Designing a minibinder for an Asgard cupin protein

The target is a cupin domain-containing protein from the Asgard group.

Target sequence: MFEKRIEDLPEMDFRGIREDVASKVFGCTLVPTMASGIKITLTRVEPQGEFSTHKDQYHHVLYFLSGHGVGWLDSDEYEVKAGRAVRIPAGTLHGYRNNSSETMTLLTINIPADEI

Starting binder sequence: SDEAFELKKKIFPVFVWLLKEYPNIPGFKKDLKAHFKRLVGKDFPDVDPDNITAEEMDKIIEKYRN

Predicted complex (target, then binder):
């Protein structure tokens, strides 16, 4: 029997991420690493928070959900805004900053590099 | 909560987008749909990621309010 229900998402555990290169950046795993190797994290960046320039061995897709800021890929700079997706190949220097007074939120999708 | 609903509302379009962008990764579609069910509490709808319109997505999202 299909019933009408109102439910909340499970409580999410946000913790500081990559504190060696990030300030006021918090993450919560939404989808643990799947058999494909893909992992999806919900990320929140508090006002004036920054994920400083770094690179990773994984491909990343950043899908910005809300908020405003500035991001970069090597020498290319872009505006953070809701609905913007940014594809970051493994080994590419990148980062972003919340230069607004509101929380920035995004999904960070990690995709294994090296296999085609 | 309002935050929980806003997250549910945003997850669906992103998952549609992921299925459109990565259609050929073995097992990804099945795994993603299972995690959608866990996160949202509803089955991932049977949609064509290449052809779904913004209006159709909005209609589906409204169902998640309830």
């Amino acid at each position: 029997m299909f019933e009408k229900r109102i439910e909340d998402l499970p409580e999410m555990d946000f913790r500081g991420i990559r504190e060696d290169v990030a300030s006021k950046v918090f993450g919560c795993t939404l989808v643990p690493t799947m058999a494909s190797g893909i992992k999806i994290t919900l990320t929140r960046v508090e006002p004036q928070g920054e994920f400083s320039t770094h690179k990773d061995q994984y491909h990343h897709v950043l899908y910005f959900l809300s908020g405003h800021g500035v991001g970069w890929l090597d020498s290319d700079e872009y505006e953070v805004k809701a609905g913007r997706a940014v594809r970051i190949p493994a080994g590419t220097l990148h980062g972003y900053r919340n230069n607004s007074s509101e929380t920035m939120t995004l999904l960070t999708i990690n995709i294994p590099a090296d296999e085609i | 909560s309002d935050e929980a609903f806003e997250l549910k509302k945003k997850i669906f379009p992103v998952f549609v987008w992921l299925l459109k962008e990565y259609p050929n990764i073995p097992g990804f579609k099945k795994d993603l749909k299972a995690h959608f069910k866990r996160l949202v509490g509803k089955d991932f709808p049977d949609v064509d990621p290449d052809n779904i319109t913004a209006e159709e997505m909005d209609k589906i999202i409204e169902k998640y309010r309830n």

All structures and binding effects described here are computed, and none is measured.

What does L39M do in the binder's second helix? Predicted affinity decreases relative to the starting design, our reference. Binder L39 rests against L30 on a target strand, whereas the methionine variant cannot be placed reliably on the target. Both side chains are hydrophobic, so leucine's compact, branched shape may be what matters.

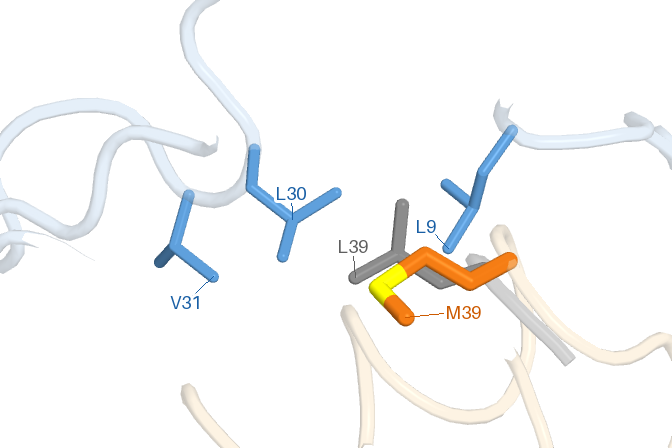
L39M beside target L9, L30 and V31, with the old side chain gray, the new one orange and target residues blue. Throughout, dashed lines are the polar contacts of just the one model drawn; a bond that most other predictions lack is treated as absent in the text.

How does W17Q, in the first helix, compare? It is predicted to be very harmful. Binder W17 covers target V61, Y63 and A85, and with glutamine the binding arrangement becomes uncertain. A smaller, polar side chain probably cannot replace the broad ring on this mostly nonpolar patch.

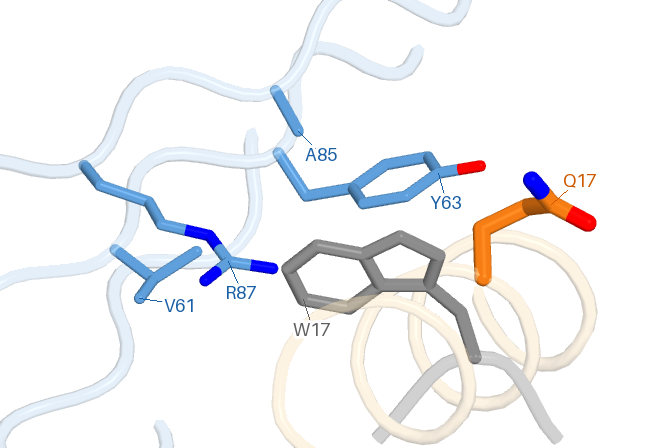
W17Q, laid onto the reference pose, near target V61, Y63, A85 and R87.

What about L39V/N66L? The pair is expected to hurt, and it yields no dependable model of the complex. Valine is shorter than leucine and may struggle to reach target L30, while N66, at the binder's end, has no lasting target contact to lose. Position 39 is the likelier cause, but the two effects are not separated.

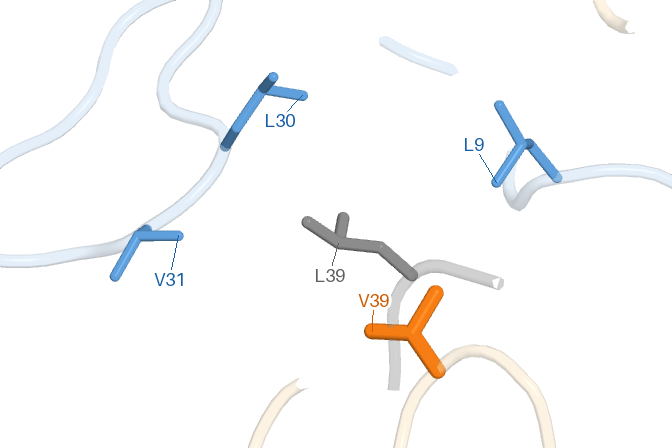
L39V, laid onto the reference pose, near target L9, L30 and V31.

What happens with L7K in the first helix? Predicted affinity decreases sharply. Binder L7 lies against target L9, and the lysine variant finds no clear way to sit on the target. Bringing a charge into a contact between leucines is probably costly.

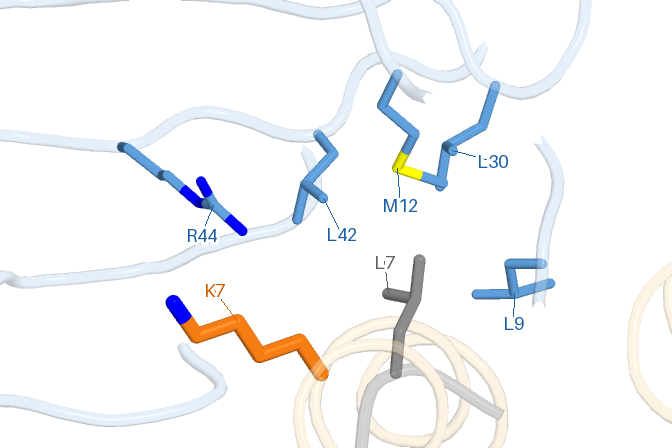
L7K, laid onto the reference pose, among target L9, M12, L30, L42 and R44.

How does K8E/H35I fare? It is expected to hurt badly, with the binder's placement left in doubt. In the reference, binder K8 only grazes target E7, while H35 in the second helix lies against target V31 and M34. Glutamate might repel E7, and isoleucine might fit poorly where a flat ring sat; either could be responsible.

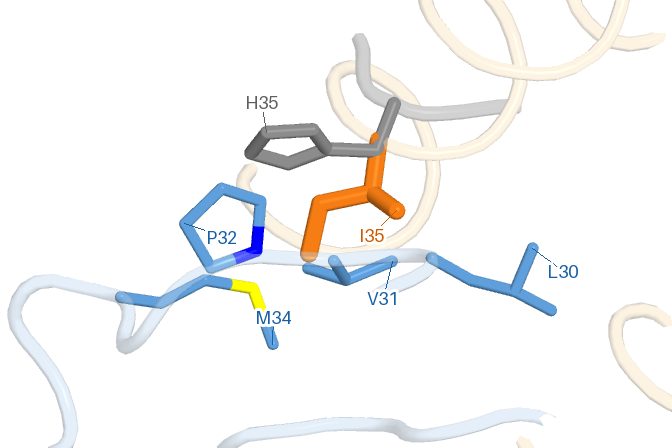
H35I, laid onto the reference pose, near target L30, V31, P32 and M34.

What is the effect of E3S/R38V? Predicted affinity decreases, and the modelled complex is unreliable. Binder E3 has no consistent partner at this stage, but R38 in the second helix hydrogen bonds to the backbone of target L30. Valine's side chain cannot make that bond, which may explain the result, although E3S could contribute.

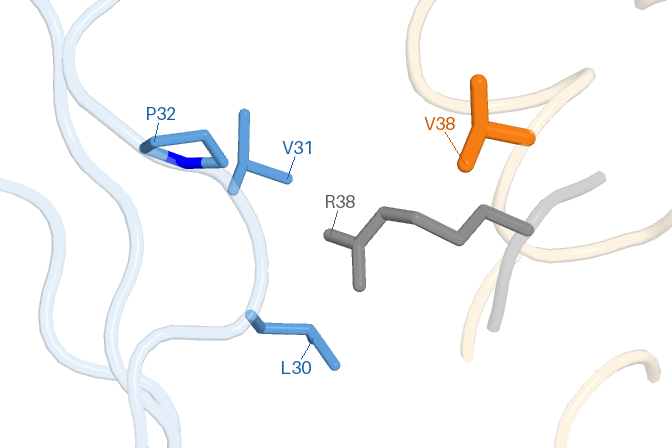
R38V beside target L30, V31 and P32.

What does K10N do in the first helix? Predicted affinity increases greatly, and this variant becomes the reference. Binder K10 lies against target L65; asparagine keeps that contact, and also rests against target Y63 and hydrogen bonds to it. A short, neutral amide seems well suited to a nonpolar surface that offers a tyrosine hydroxyl.

The effects spread along the binder. Its F15 gains contact with target V31, W17 with target R87 and Y22 with target I38, while its L18 leaves target I109.

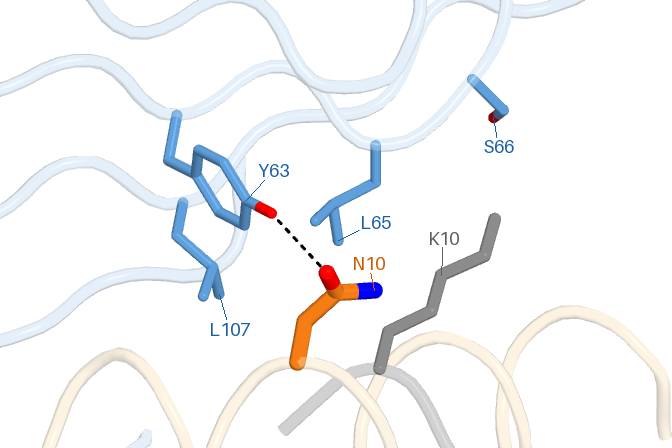
K10N among target Y63, L65, S66 and L107.

How does I25Q/F28L compare with this reference? It is predicted to be helpful, and both edits are carried forward. In the loop between the binder's helices, I25 touches target S36 and I116, whereas glutamine here keeps only S36. In the second helix, F28 touches target M34, S36 and I38, and leucine keeps M34 and I38.

Elsewhere, binder L7 regains target L9 and binder L18 meets target I38. Less bulk at 28 may let the helices settle, or a polar residue may suit the loop at 25. Neither edit can be credited alone.

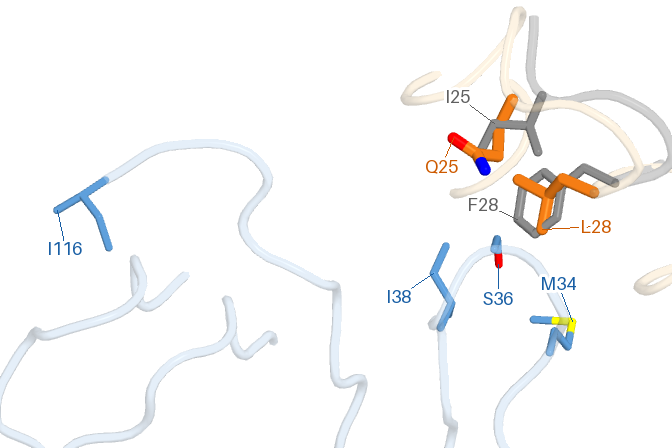
I25Q and F28L near target M34, S36, I38 and I116.

What follows from E3D/L7F in the first helix? The pair is predicted to be very harmful, leaving no trustworthy pose. By now binder E3 touches target L9 and forms a salt bridge with target R44, and binder L7 sits against target L9 and L30. The shorter aspartate may fall short of R44, the rigid phenylalanine may crowd the leucines, or both.

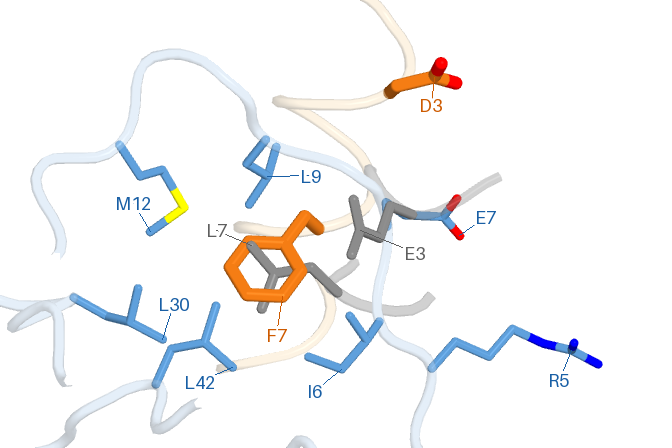
E3D and L7F near target R5, I6, E7, L9, M12, L30 and L42.

Does K29R, in the second helix, change anything? It is predicted to be harmless, with no clear gain, so the reference stays. Neither lysine nor arginine keeps a contact with the target here, and the swap preserves the positive charge.

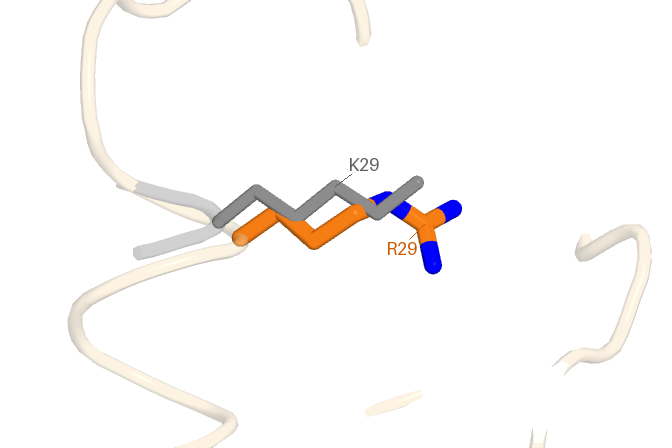
K29R, with no target residue close enough to be drawn.

What about L39F/K42F? Predicted affinity decreases steeply, and the binder has no well-defined position. Its L39 normally meets target L30, while K42, in the following loop, has no regular partner. The added ring at 42 may matter, but methionine, valine and phenylalanine at 39 all appear in poorer variants, suggesting a close fit for leucine.

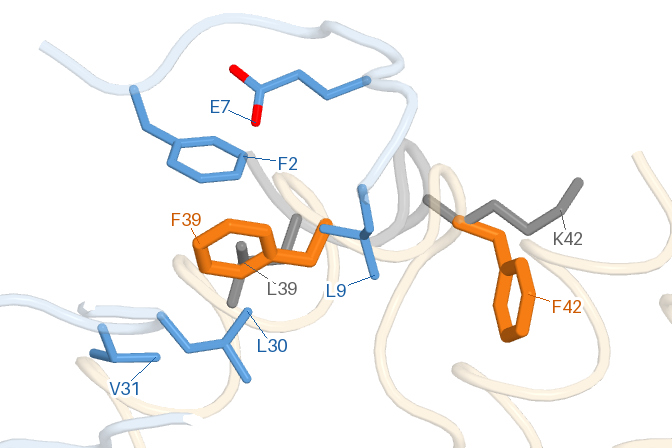
L39F and K42F near target F2, E7, L9, L30 and V31.

What does R38M do by itself? It is expected to hurt severely. The hydrogen bond from binder R38 to the backbone of target L30 disappears, and methionine finds no lasting contact. The binder shifts: its I11 meets target L30, V31 and I40, but its E3 loses the salt bridge to target R44, L7 leaves target L30 and N10 no longer lies against target Y63. Arginine's bond therefore seems to help hold the whole binder in register.

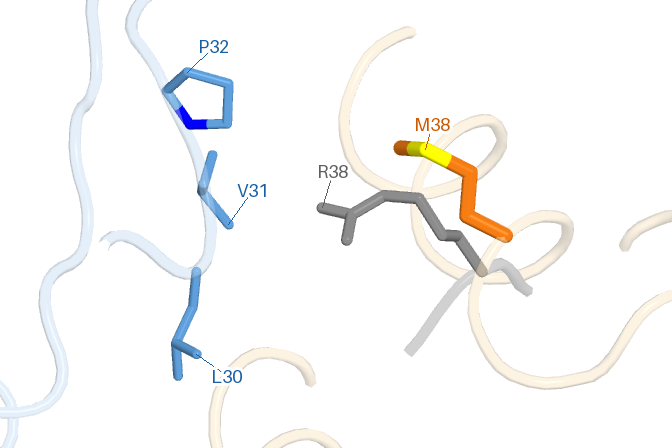
R38M beside target L30, V31 and P32.

How does S1T/R38M fare? It too is predicted to be very harmful. At the binder's tip, S1 has no stable contact and threonine merely brushes target E11, while M38 again lacks the backbone bond. The binder moves, bringing its I11 to target L30 and V31 and its V14 to target I40, but separating its L7 from target L30 and F15 from target I40. Since R38M alone has a similar outcome, it probably accounts for this one.

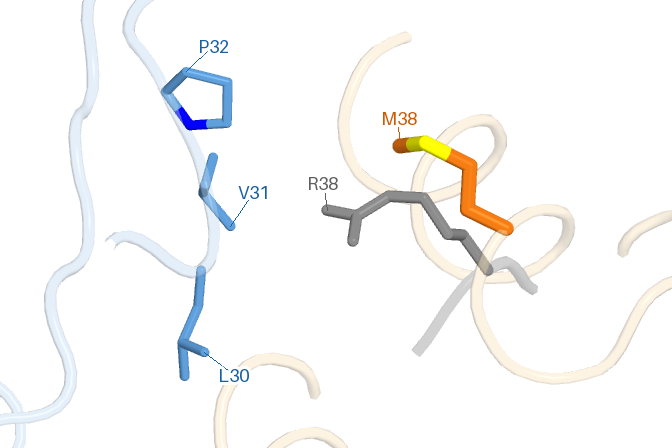
R38M, in the variant also carrying S1T, beside target L30, V31 and P32.

What is the result of K8D/L28Y? Predicted affinity decreases greatly, and no convincing pose emerges. Binder K8 has no persistent target contact in this reference, whereas L28 nestles against target M34 and I38. Tyrosine's size and hydroxyl may suit that spot poorly. However, the earlier phenylalanine fits there, and both variants with an acid at 8 fare badly, so the charge reversal is also a suspect.

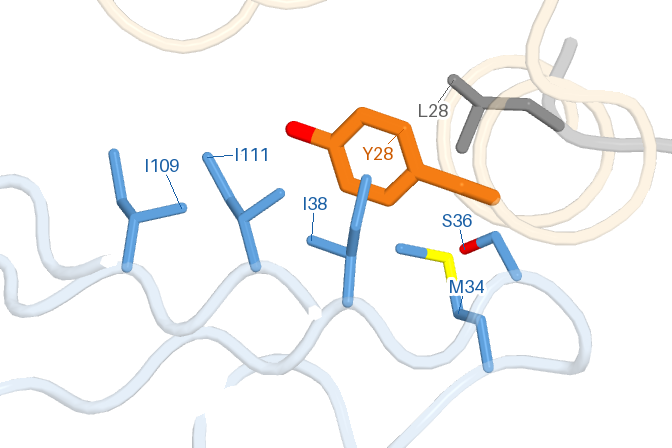
L28Y, laid onto the reference pose, near target M34, S36, I38, I109 and I111.

What happens with W17R? It is expected to hurt considerably, and the binder's placement is again uncertain. Binder W17 now lies against target V61, R87 and I111. Arginine would bring a positive charge close to R87 and, like glutamine before it, remove the broad aromatic surface that this patch appears to need.

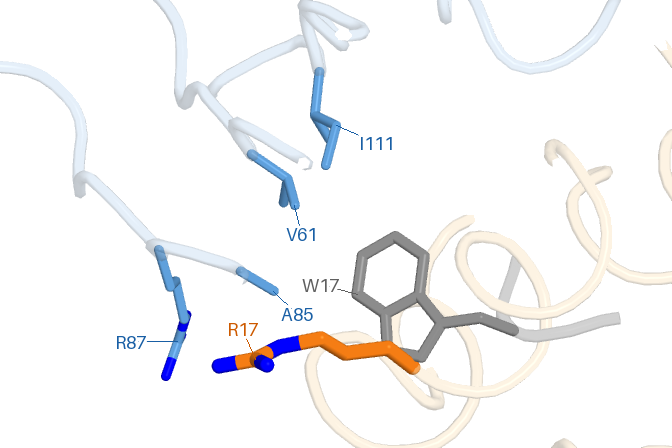
W17R near target V61, A85, R87 and I111.

How does P13L, within the first helix, compare? It is expected to help, and it joins the reference. Binder P13 has no consistent target contact, and leucine only skims target Y63, so direct contact explains little. Proline lacks the backbone hydrogen that helices use for bonding, and replacing it may make this helix more regular. Binder L7 also exchanges target L30 for target L42.

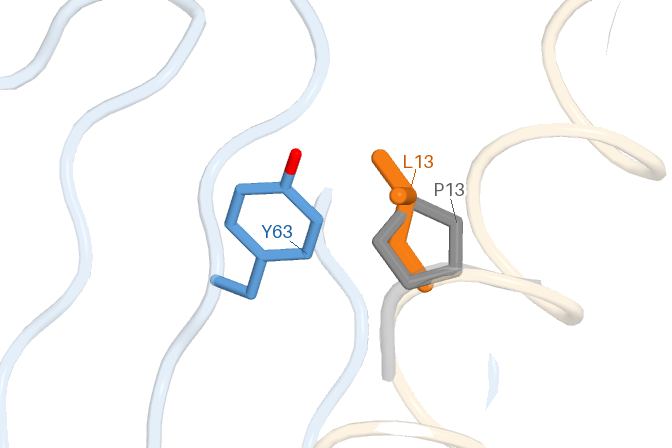
P13L beside target Y63.

What does L7M do? Predicted affinity decreases sharply. Binder L7 touches target L9 and L42; methionine keeps both and reaches target L65, but the pose shifts. Binder D31 gains hydrogen bonds to target S36, and binder H35 meets target P32. Meanwhile binder N10 loses its hydrogen bond to target Y63, W17 leaves target I111 and Y22 leaves target I38. The new contacts apparently fail to compensate for those displaced.

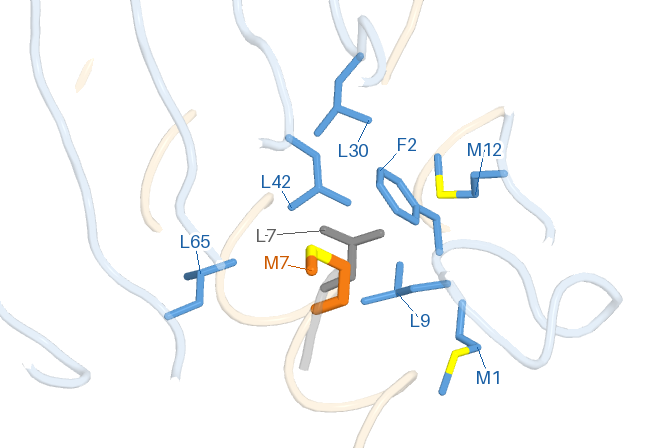
L7M among target M1, F2, L9, M12, L30, L42 and L65.

The best design overall carries K10N/P13L/I25Q/F28L. Its predicted affinity is far higher than that of the starting design, and its interface is modelled with confidence.

Final binder sequence: SDEAFELKKNIFLVFVWLLKEYPNQPGLKKDLKAHFKRLVGKDFPDVDPDNITAEEMDKIIEKYRN

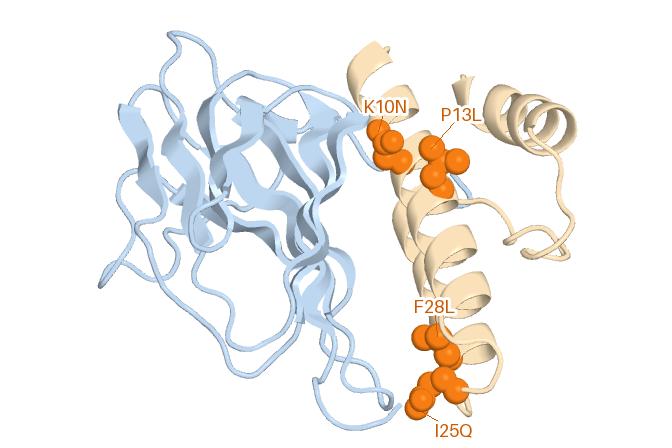
The final complex, with the target pale blue, the binder pale orange and side chains that differ from the start shown as orange spheres.

The predictions favor a largely hydrophobic face across the target's strands, held in place by well-positioned polar groups. In the binder's first helix, they favor leucine at 7 against target L9 and L42, asparagine at 10 bonding to target Y63, leucine over proline at 13, and tryptophan at 17 against target R87 and I111. Binder I11, V14, F15, L18 and Y22 extend the nonpolar face, and E21 forms a salt bridge with target R87, though none of these is varied here.

Further along the binder, the predictions favor glutamine at 25 together with leucine at 28, beside the target loop holding M34 and S36. They also favor arginine at 38 to bond with the backbone of target L30, and leucine at 39 against that residue's side chain. Binder H35 lies against target V31 and M34, with less certain importance, while position 29 accepts lysine or arginine.

The changes predicted to be worth avoiding are polar or charged replacements for W17, lysine at 7, loss of the bond from R38 and, more tentatively, an acid at 8. Even methionine in place of leucine at 7 or 39 is disfavored, which suggests that this target needs the right shape as well as hydrophobicity.